Changes to a minibinder against a Flavobacteriaceae IPExxxVDY family protein

A tryptophan, the only one in the target, lies on a β-strand among hydrophobic side chains at the binding site. The target is an IPExxxVDY family protein from Flavobacteriaceae, or possibly one domain of it, and the binder is a helical minibinder of 65 residues. All structures and outcomes described here come from a structural model and, though plausible, have not been tested by experiment.

Target sequence: MLFIDSIPYKLGSTFEAISIDLQLVKHFTENLSLYRSYRSSEIYLFGKMFESVCYLWFHNNTLDIVDYVFHKSHYVFIKDSINEELPLEYNLRQDPNINEVRPYTYFNKTAISLVELKREYFKLQVSSIPSMPLIKTD

Starting binder: NDDDDDGMGGDMSSDDLRRSLMSLLFAVLMYLNYLKEQGEISEKEFKKKAKQARKEFKKLMKKNQ

The two are predicted to dock like this:
């Protein structure tokens, strides 16, 4: 069982299905919003319980991205644990097309990345590839 | 009330919001690159859609307070 299946918020869910547990952070547009989970301050991953703040991105009323923020002390363990679960050819890699140090991969129609944040934190970002919205051009 | 479940960093600063928004652009570009790698869009179409995404992202950043 892959760690993605342990995440309590399923990519592709509608906002209405989970909205009661969420606090609005910001509406960026009519079609793009960021929420924080009221209920999740911990997550069980890789056989361990971590303190973590969970953020949910909705595009067109559909959950497209889940972010879990962790203290940097867990970075190596989480990165190594992800790579141990993934087939070797899908281990996290640097992005050659963007000048950022950001390990990422695509696996099983899911994008997985680790994103460095300010102030001693990083986030694990998980997003749906088949339902990922494109930013509208019109 | 110090028992809020935001124990990792409190409220998001405007810097944190900007970084979160940058990570959204990255997710879109990764998805477009995935479609290209799968042969669902051409390299030409990838470049066009990536340019459009960066343009819309710029508008989004300007509107963000």
């Amino acid at each position: 069982m892959l760690f993605i299946d342990s995440i309590p918020y399923k990519l592709g869910s509608t906002f209405e299905a989970i909205s009661i547990d969420l606090q609005l952070v910001k509406h960026f547009t009519e079609n793009l919003s960021l929420y924080r989970s009221y209920r999740s301050s911990e997550i069980y991953l890789f056989g361990k319980m971590f303190e973590s703040v969970c953020y949910l991105w909705f595009h067109n009323n559909t959950l497209d991205i889940v972010d879990y923020v962790f203290h940097k002390s867990h970075y190596v363990f989480i990165k190594d644990s992800i790579n141990e679960e993934l087939p070797l050819e899908y281990n996290l890699r640097q992005d050659p097309n963007i000048n950022e140090v950001r390990p990422y991969t695509y696996f099983n129609k899911t994008a997985i990345s680790l994103v460095e944040l300010k102030r001693e934190y990083f986030k694990l970002q998980v997003s749906s590839i088949p339902s990922m919205p494109l930013i509208k051009t019109d | 009330n110090d028992d809020d479940d935001d124990g990792m960093g409190g409220d998001m600063s405007s810097d944190d919001l900007r970084r979160s928004l940058m990570s959204l652009l990255f997710a879109v570009l990764m998805y477009l690159n995935y479609l290209k790698e799968q042969g669902e869009i051409s390299e030409k179409e990838f470049k066009k859609k990536a340019k459009q995404a960066r343009k819309e992202f710029k508008k989004l950043m300007k509107k963000n307070q």

The binder's second helix crosses that tryptophan, W57, and runs on toward target Y104, Y106 and I129. Its first helix lies near target V53 and Y121, and its third reaches target F28. Changes always refer to binder residues. Each design is made from, and compared with, the reference, meaning the best design up to that point.

(1) R19M+E56Q is predicted to be neutral. In the second helix, R19 packs against target L117 and K118, placing two positive charges close together. Methionine removes the repulsion but also the packing, and the two effects may cancel. Position 56, in the third helix, only grazes the target in either form. The starting binder remains the reference.

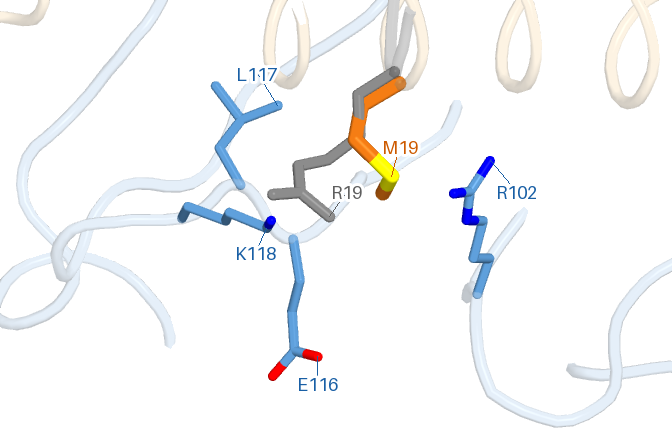
R19M near target E116, L117 and K118, with the old side chain in gray, the new one in orange and target residues in blue. Here and below, any dashes link polar atoms that lie close in one sampled model; a bond that most other predictions lack is treated as absent in the text.

(2) G7W+F26G ranks better and becomes the reference. G7, in the first helix, has no steady contact, whereas W7 packs on target V69 and forms a backbone hydrogen bond to Y55. In the second helix, G26 gives up the phenylalanine's packing on target I98, R102 and Y104, yet binder S23 and M30 both gain contacts with R102. Removing the ring may let the helix settle closer, although the two changes cannot be credited separately.

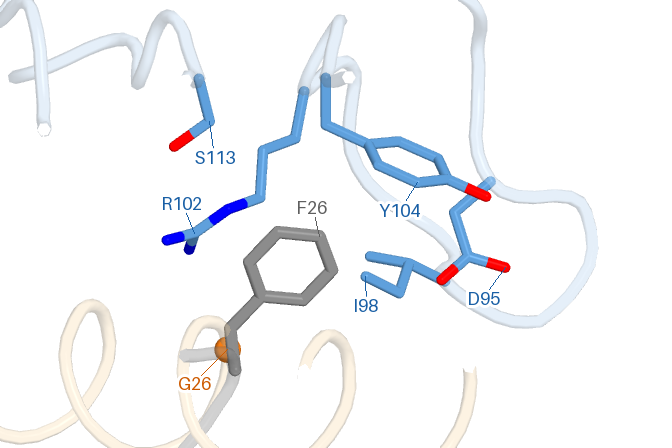
F26G with target I98, R102 and Y104.

(3) S20T+L21M+L24F is computed to be unfavorable and is dropped. All three positions face target W57. T20 and M21 keep their predecessors' partners, while F24 retains target L32, W57 and I65 and adds P133 and L134. The contacts do not explain the decline, though the larger side chains may fit this patch less comfortably.

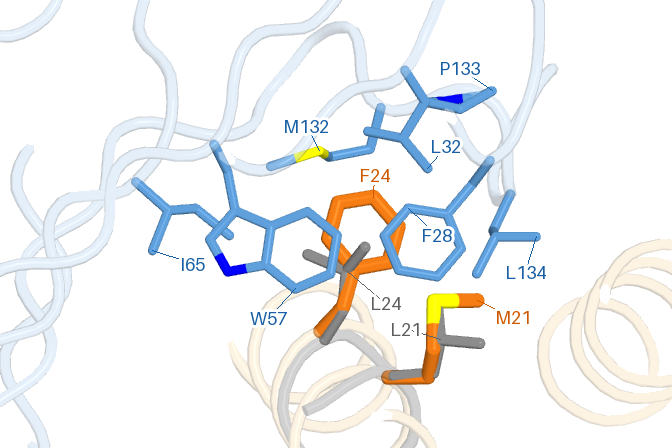
L21M and L24F with target F28, L32, W57 and I65.

(4) With L21A+L24F, predicted affinity is lower, and the reference stands. A21 still touches target F28 but no longer reaches W57. F24 again extends to target L134, and binder M30 loses its packing on R102. Designs 3 and 4 share L24F, suggesting that leucine suits this position better, but both also replace L21.

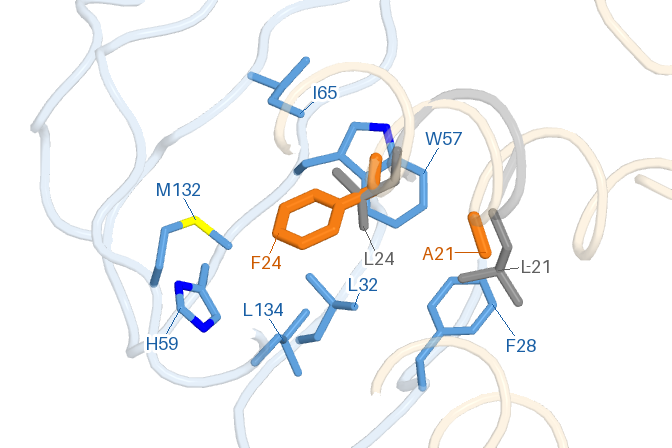
L21A and L24F with target F28, W57 and L134.

(5) W7Y+M8F is predicted to be harmless, with no gain, and is not adopted. Y7 packs on target Y121 in place of V69 and lacks the backbone bond to Y55. F8 keeps the methionine's contacts with target E51, S52 and V53 but loses V69 and Y121. This part of the site appears to accept more than one arrangement of large side chains.

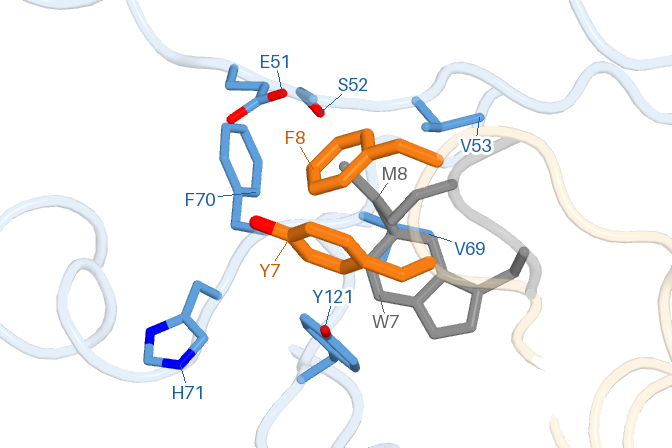
W7Y and M8F with target V53, V69 and Y121.

(6) M8F+Y31A ranks far better and is the new reference. With W7 beside it, F8 keeps all the methionine's partners and adds target F70. Y31 packs on target I129 and P130, whereas A31 meets I129 and M132, and binder N33 gains a hydrogen bond to Y106. A methyl group plausibly lets the second helix approach where a ring held it off. Design 5 hints that Y31A matters more, but W7Y could have masked a benefit of M8F there.

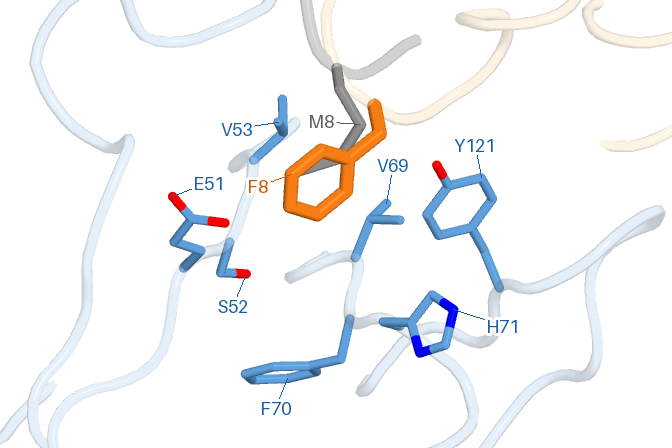
M8F with target V53, V69, F70 and Y121.

(7) A31G+E37Q is predicted to be deleterious and is discarded. Glycine loses the alanine's packing on target I129 and M132, and it generally makes helices less stable. Farther along the same helix, Q37 cannot keep the glutamate's salt bridge to target R93 and only brushes Y106. Either loss could be responsible.

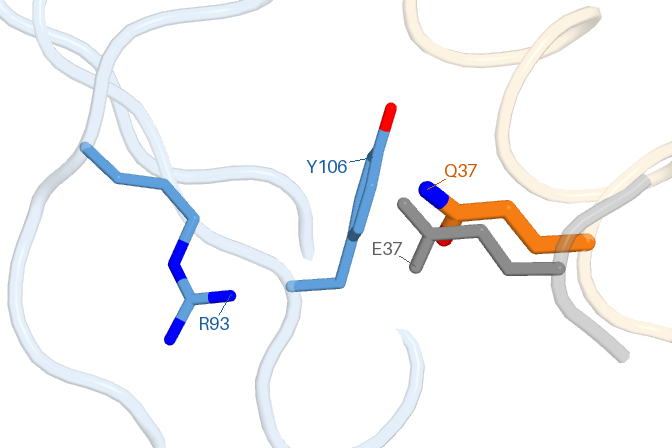
E37Q with target R93 and Y106.

(8) S23T+A31G+N64W ranks worse, leaving the reference in place. T23 preserves the serine's hydrogen bonds to target R102 and K123 and adds packing on V115 and K123. In the third helix, W64 adds packing on target K26 and a hydrogen bond to the F28 backbone. G31, however, scarcely reaches I129. Since A31G recurs from design 7, the missing methyl group is the likeliest cause.

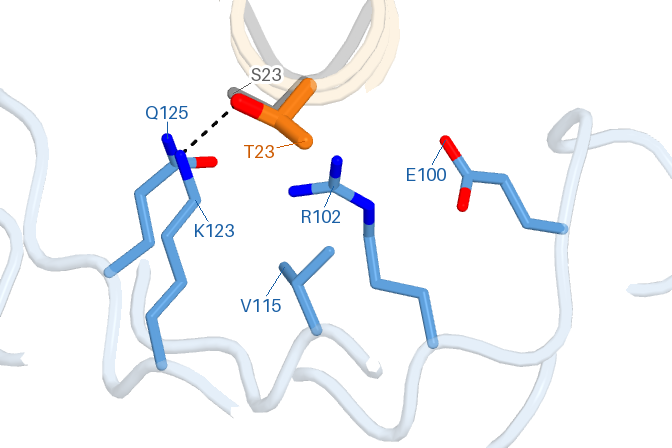
S23T with target R102, V115 and K123.

(9) D5Y+M30L+L35Y is computed to be favorable, and all three changes are carried forward. L35 has no steady contact, but Y35 packs on target I129 and P133, and aromatic rings commonly sit well against proline. L30 keeps target Y104 and the backbone bond to Y106, exchanging packing on Y106 and S113 for I98. Position 5 stays clear of the target, although binder D2 gains a backbone bond to R119. The new packing at 35 is a plausible contributor, but it is not isolated.

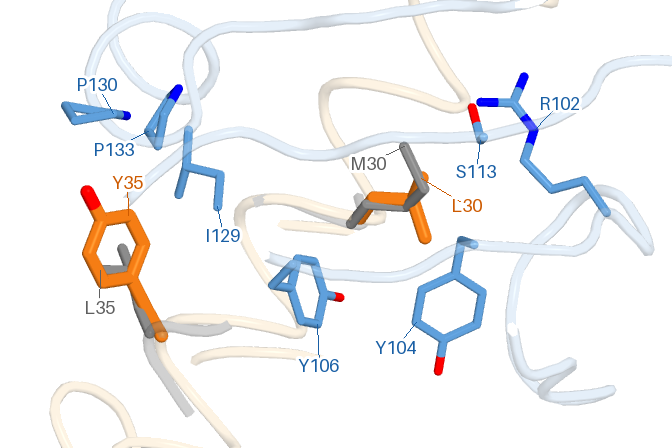
M30L and L35Y with target Y104, Y106, I129 and P133.

(10) Predicted affinity is lower for F8P+V28N+F57I, which is not kept. Proline, a poor helix former, loses all the packing of F8 on target E51, S52, V53 and Y121. N28 trades target M132 for packing and a hydrogen bond at L134, and binder I57 loses target T137. The whole pose shifts, and new contacts from binder S23 and A27 apparently fail to compensate.

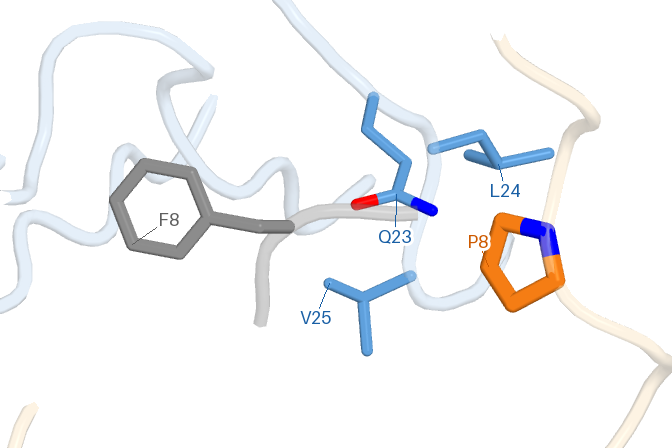
F8P with target Q23, L24 and V25, the old binder laid onto the new pose.

(11) G9Q+A31I+Y35M is predicted to be harmful, so the reference is retained. Loop position 9 only skims target R36, before and after. I31 keeps target I129 but loses M132 and P133, and M35 makes none of the tyrosine's contacts. A β-branched side chain at 31 may prop the helix away from this surface, though the loss of the ring at 35 could equally account for the result.

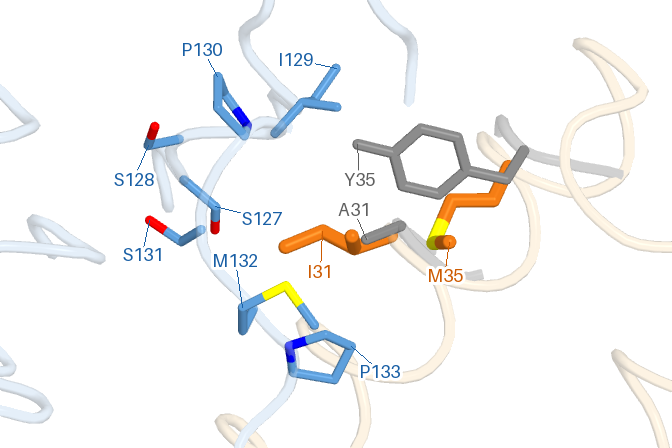
A31I and Y35M with target I129, M132 and P133.

(12) S20A+E56F ranks about the same and is set aside. Alanine packs on target W57 as serine does, so the hydroxyl seems dispensable. F56 gains packing on target K136, but binder F57 and L60 lose T137, and binder K49 comes close to the like charge of K136.

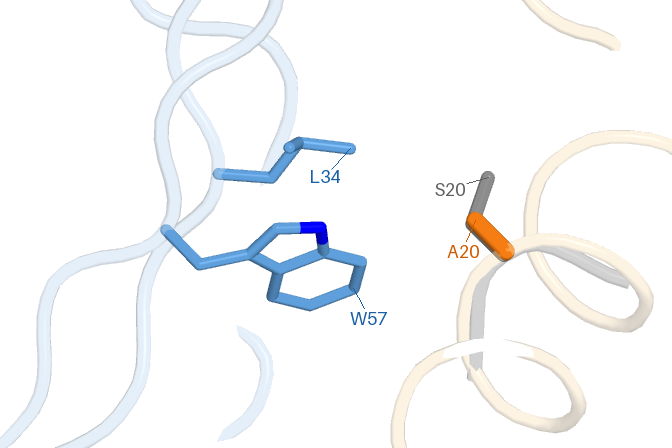
S20A with target L34 and W57.

(13) L17R+A27E+L30F ranks far worse and is dropped. The model cannot place this binder reliably, so only the old contacts are informative. L17 packs on target K26 and F28, where arginine would bring a charge beside a lysine. A27 faces target I65, Q125 and M132, where glutamate might be buried, and a ring replacing L30 might crowd I98 and Y104. Any of these could disrupt the second helix's fit.

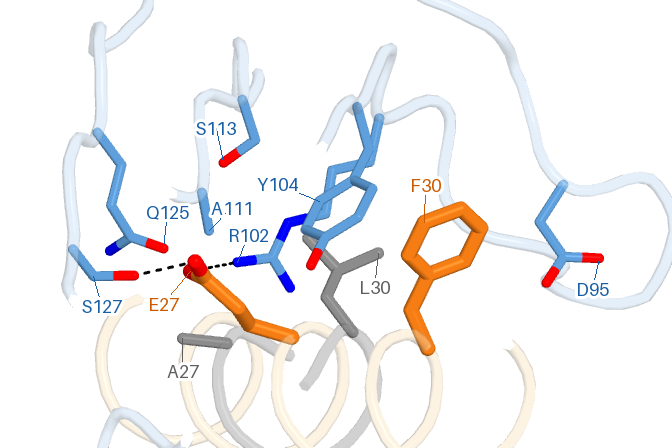
A27E and L30F with target R102, Y104, Q125 and S127.

(14) For D6N+E56F, predicted affinity is essentially unchanged, as is the reference. Position 6 makes only glancing contact with target Y55, charged or not. F56 packs on target I135, K136 and D138, while binder F57 and L60 again lose T137. The ring appears to exchange one contact with the target's tail for another.

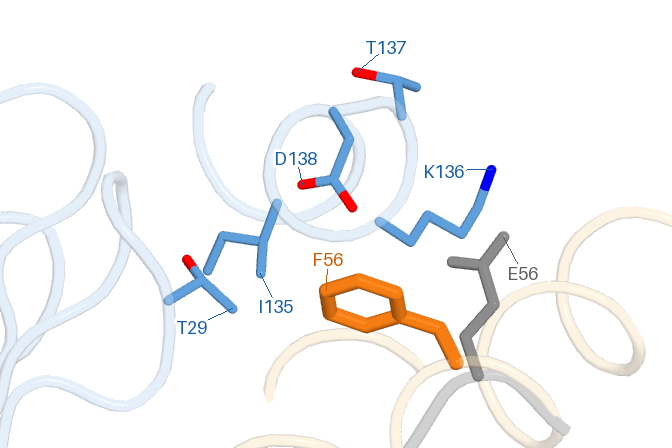
E56F with target I135, K136, T137 and D138.

(15) D6N+G10P is predicted to be neutral and is not carried forward. N6 merely brushes target Y121. In the loop after the first helix, P10 loses the glycine's backbone hydrogen bond to target R36, which therefore seems to contribute little.

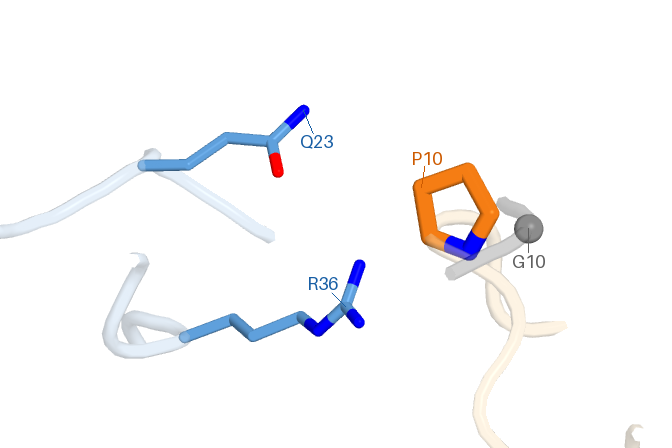
G10P with target Q23 and R36.

(16) S20A+E37Q is computed to be neither favorable nor unfavorable, and the reference holds. A20 again packs on target W57, and Q37 again forfeits the salt bridge to R93. That this loss is tolerated strengthens the inference that A31G caused the decline in design 7.

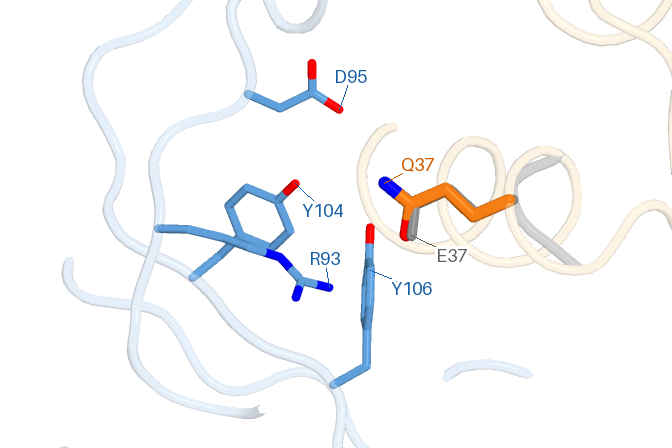
E37Q with target R93, Y104 and Y106.

(17) G10P+E56F ranks level with the reference and does not replace it. P10 loses the bond to target R36, and F56 packs on K136 while binder F57 loses T137. As in the earlier pairings, rearranging these peripheral contacts seems to matter little.

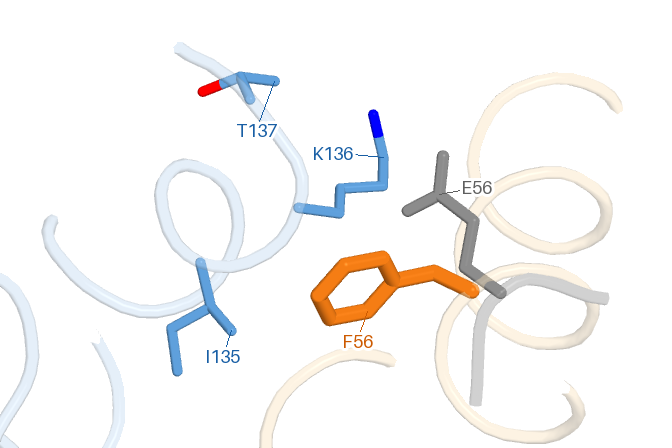
E56F with target I135, K136 and T137.

The best design overall is design 9, which carries D5Y+G7W+M8F+F26G+M30L+Y31A+L35Y. It ranks far better than the starting binder, and its interface is modelled with confidence.

Final binder: NDDDYDWFGGDMSSDDLRRSLMSLLGAVLLALNYYKEQGEISEKEFKKKAKQARKEFKKLMKKNQ

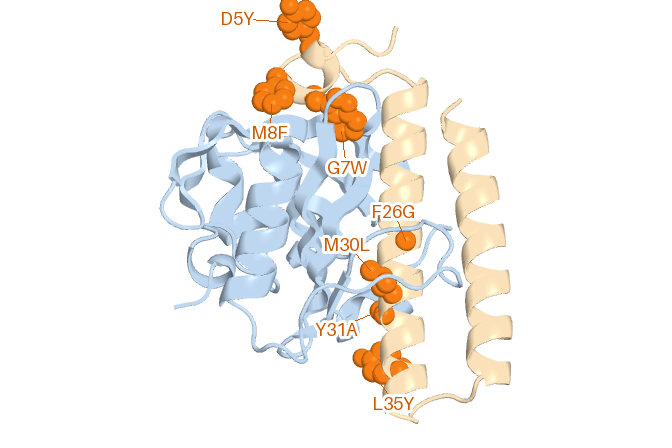
The final complex, with the target in pale blue, the binder in pale orange and side chains that differ from the start as orange spheres.

The predictions favor a binder whose second helix lies close against the target. Leucines at binder positions 17, 21 and 24 cover the patch formed by target F28, L32, W57 and I65, with serine or alanine at 20. S23 supplies hydrogen bonds to target R102, K123 and Q125. Small residues at 26, 27 and 31 appear to permit the close approach, with alanine at 31 preferred to tyrosine, glycine or isoleucine. Leucine at 30 meets target I98 and Y104, and tyrosine at 35 covers I129 and P133. In the first helix, aromatic residues at 7 and 8 suit the surface around target V53, V69 and Y121. These preferences are inferred from changes made in combination.

The predictions are largely indifferent to the changes tried at binder positions 6, 10, 19 and 56, and to the salt bridge from 37. They weigh against designs with phenylalanine at 24, proline at 8 or a residue other than alanine at 31, and most strongly against the combination of new charges at 17 and 27 with a ring at 30.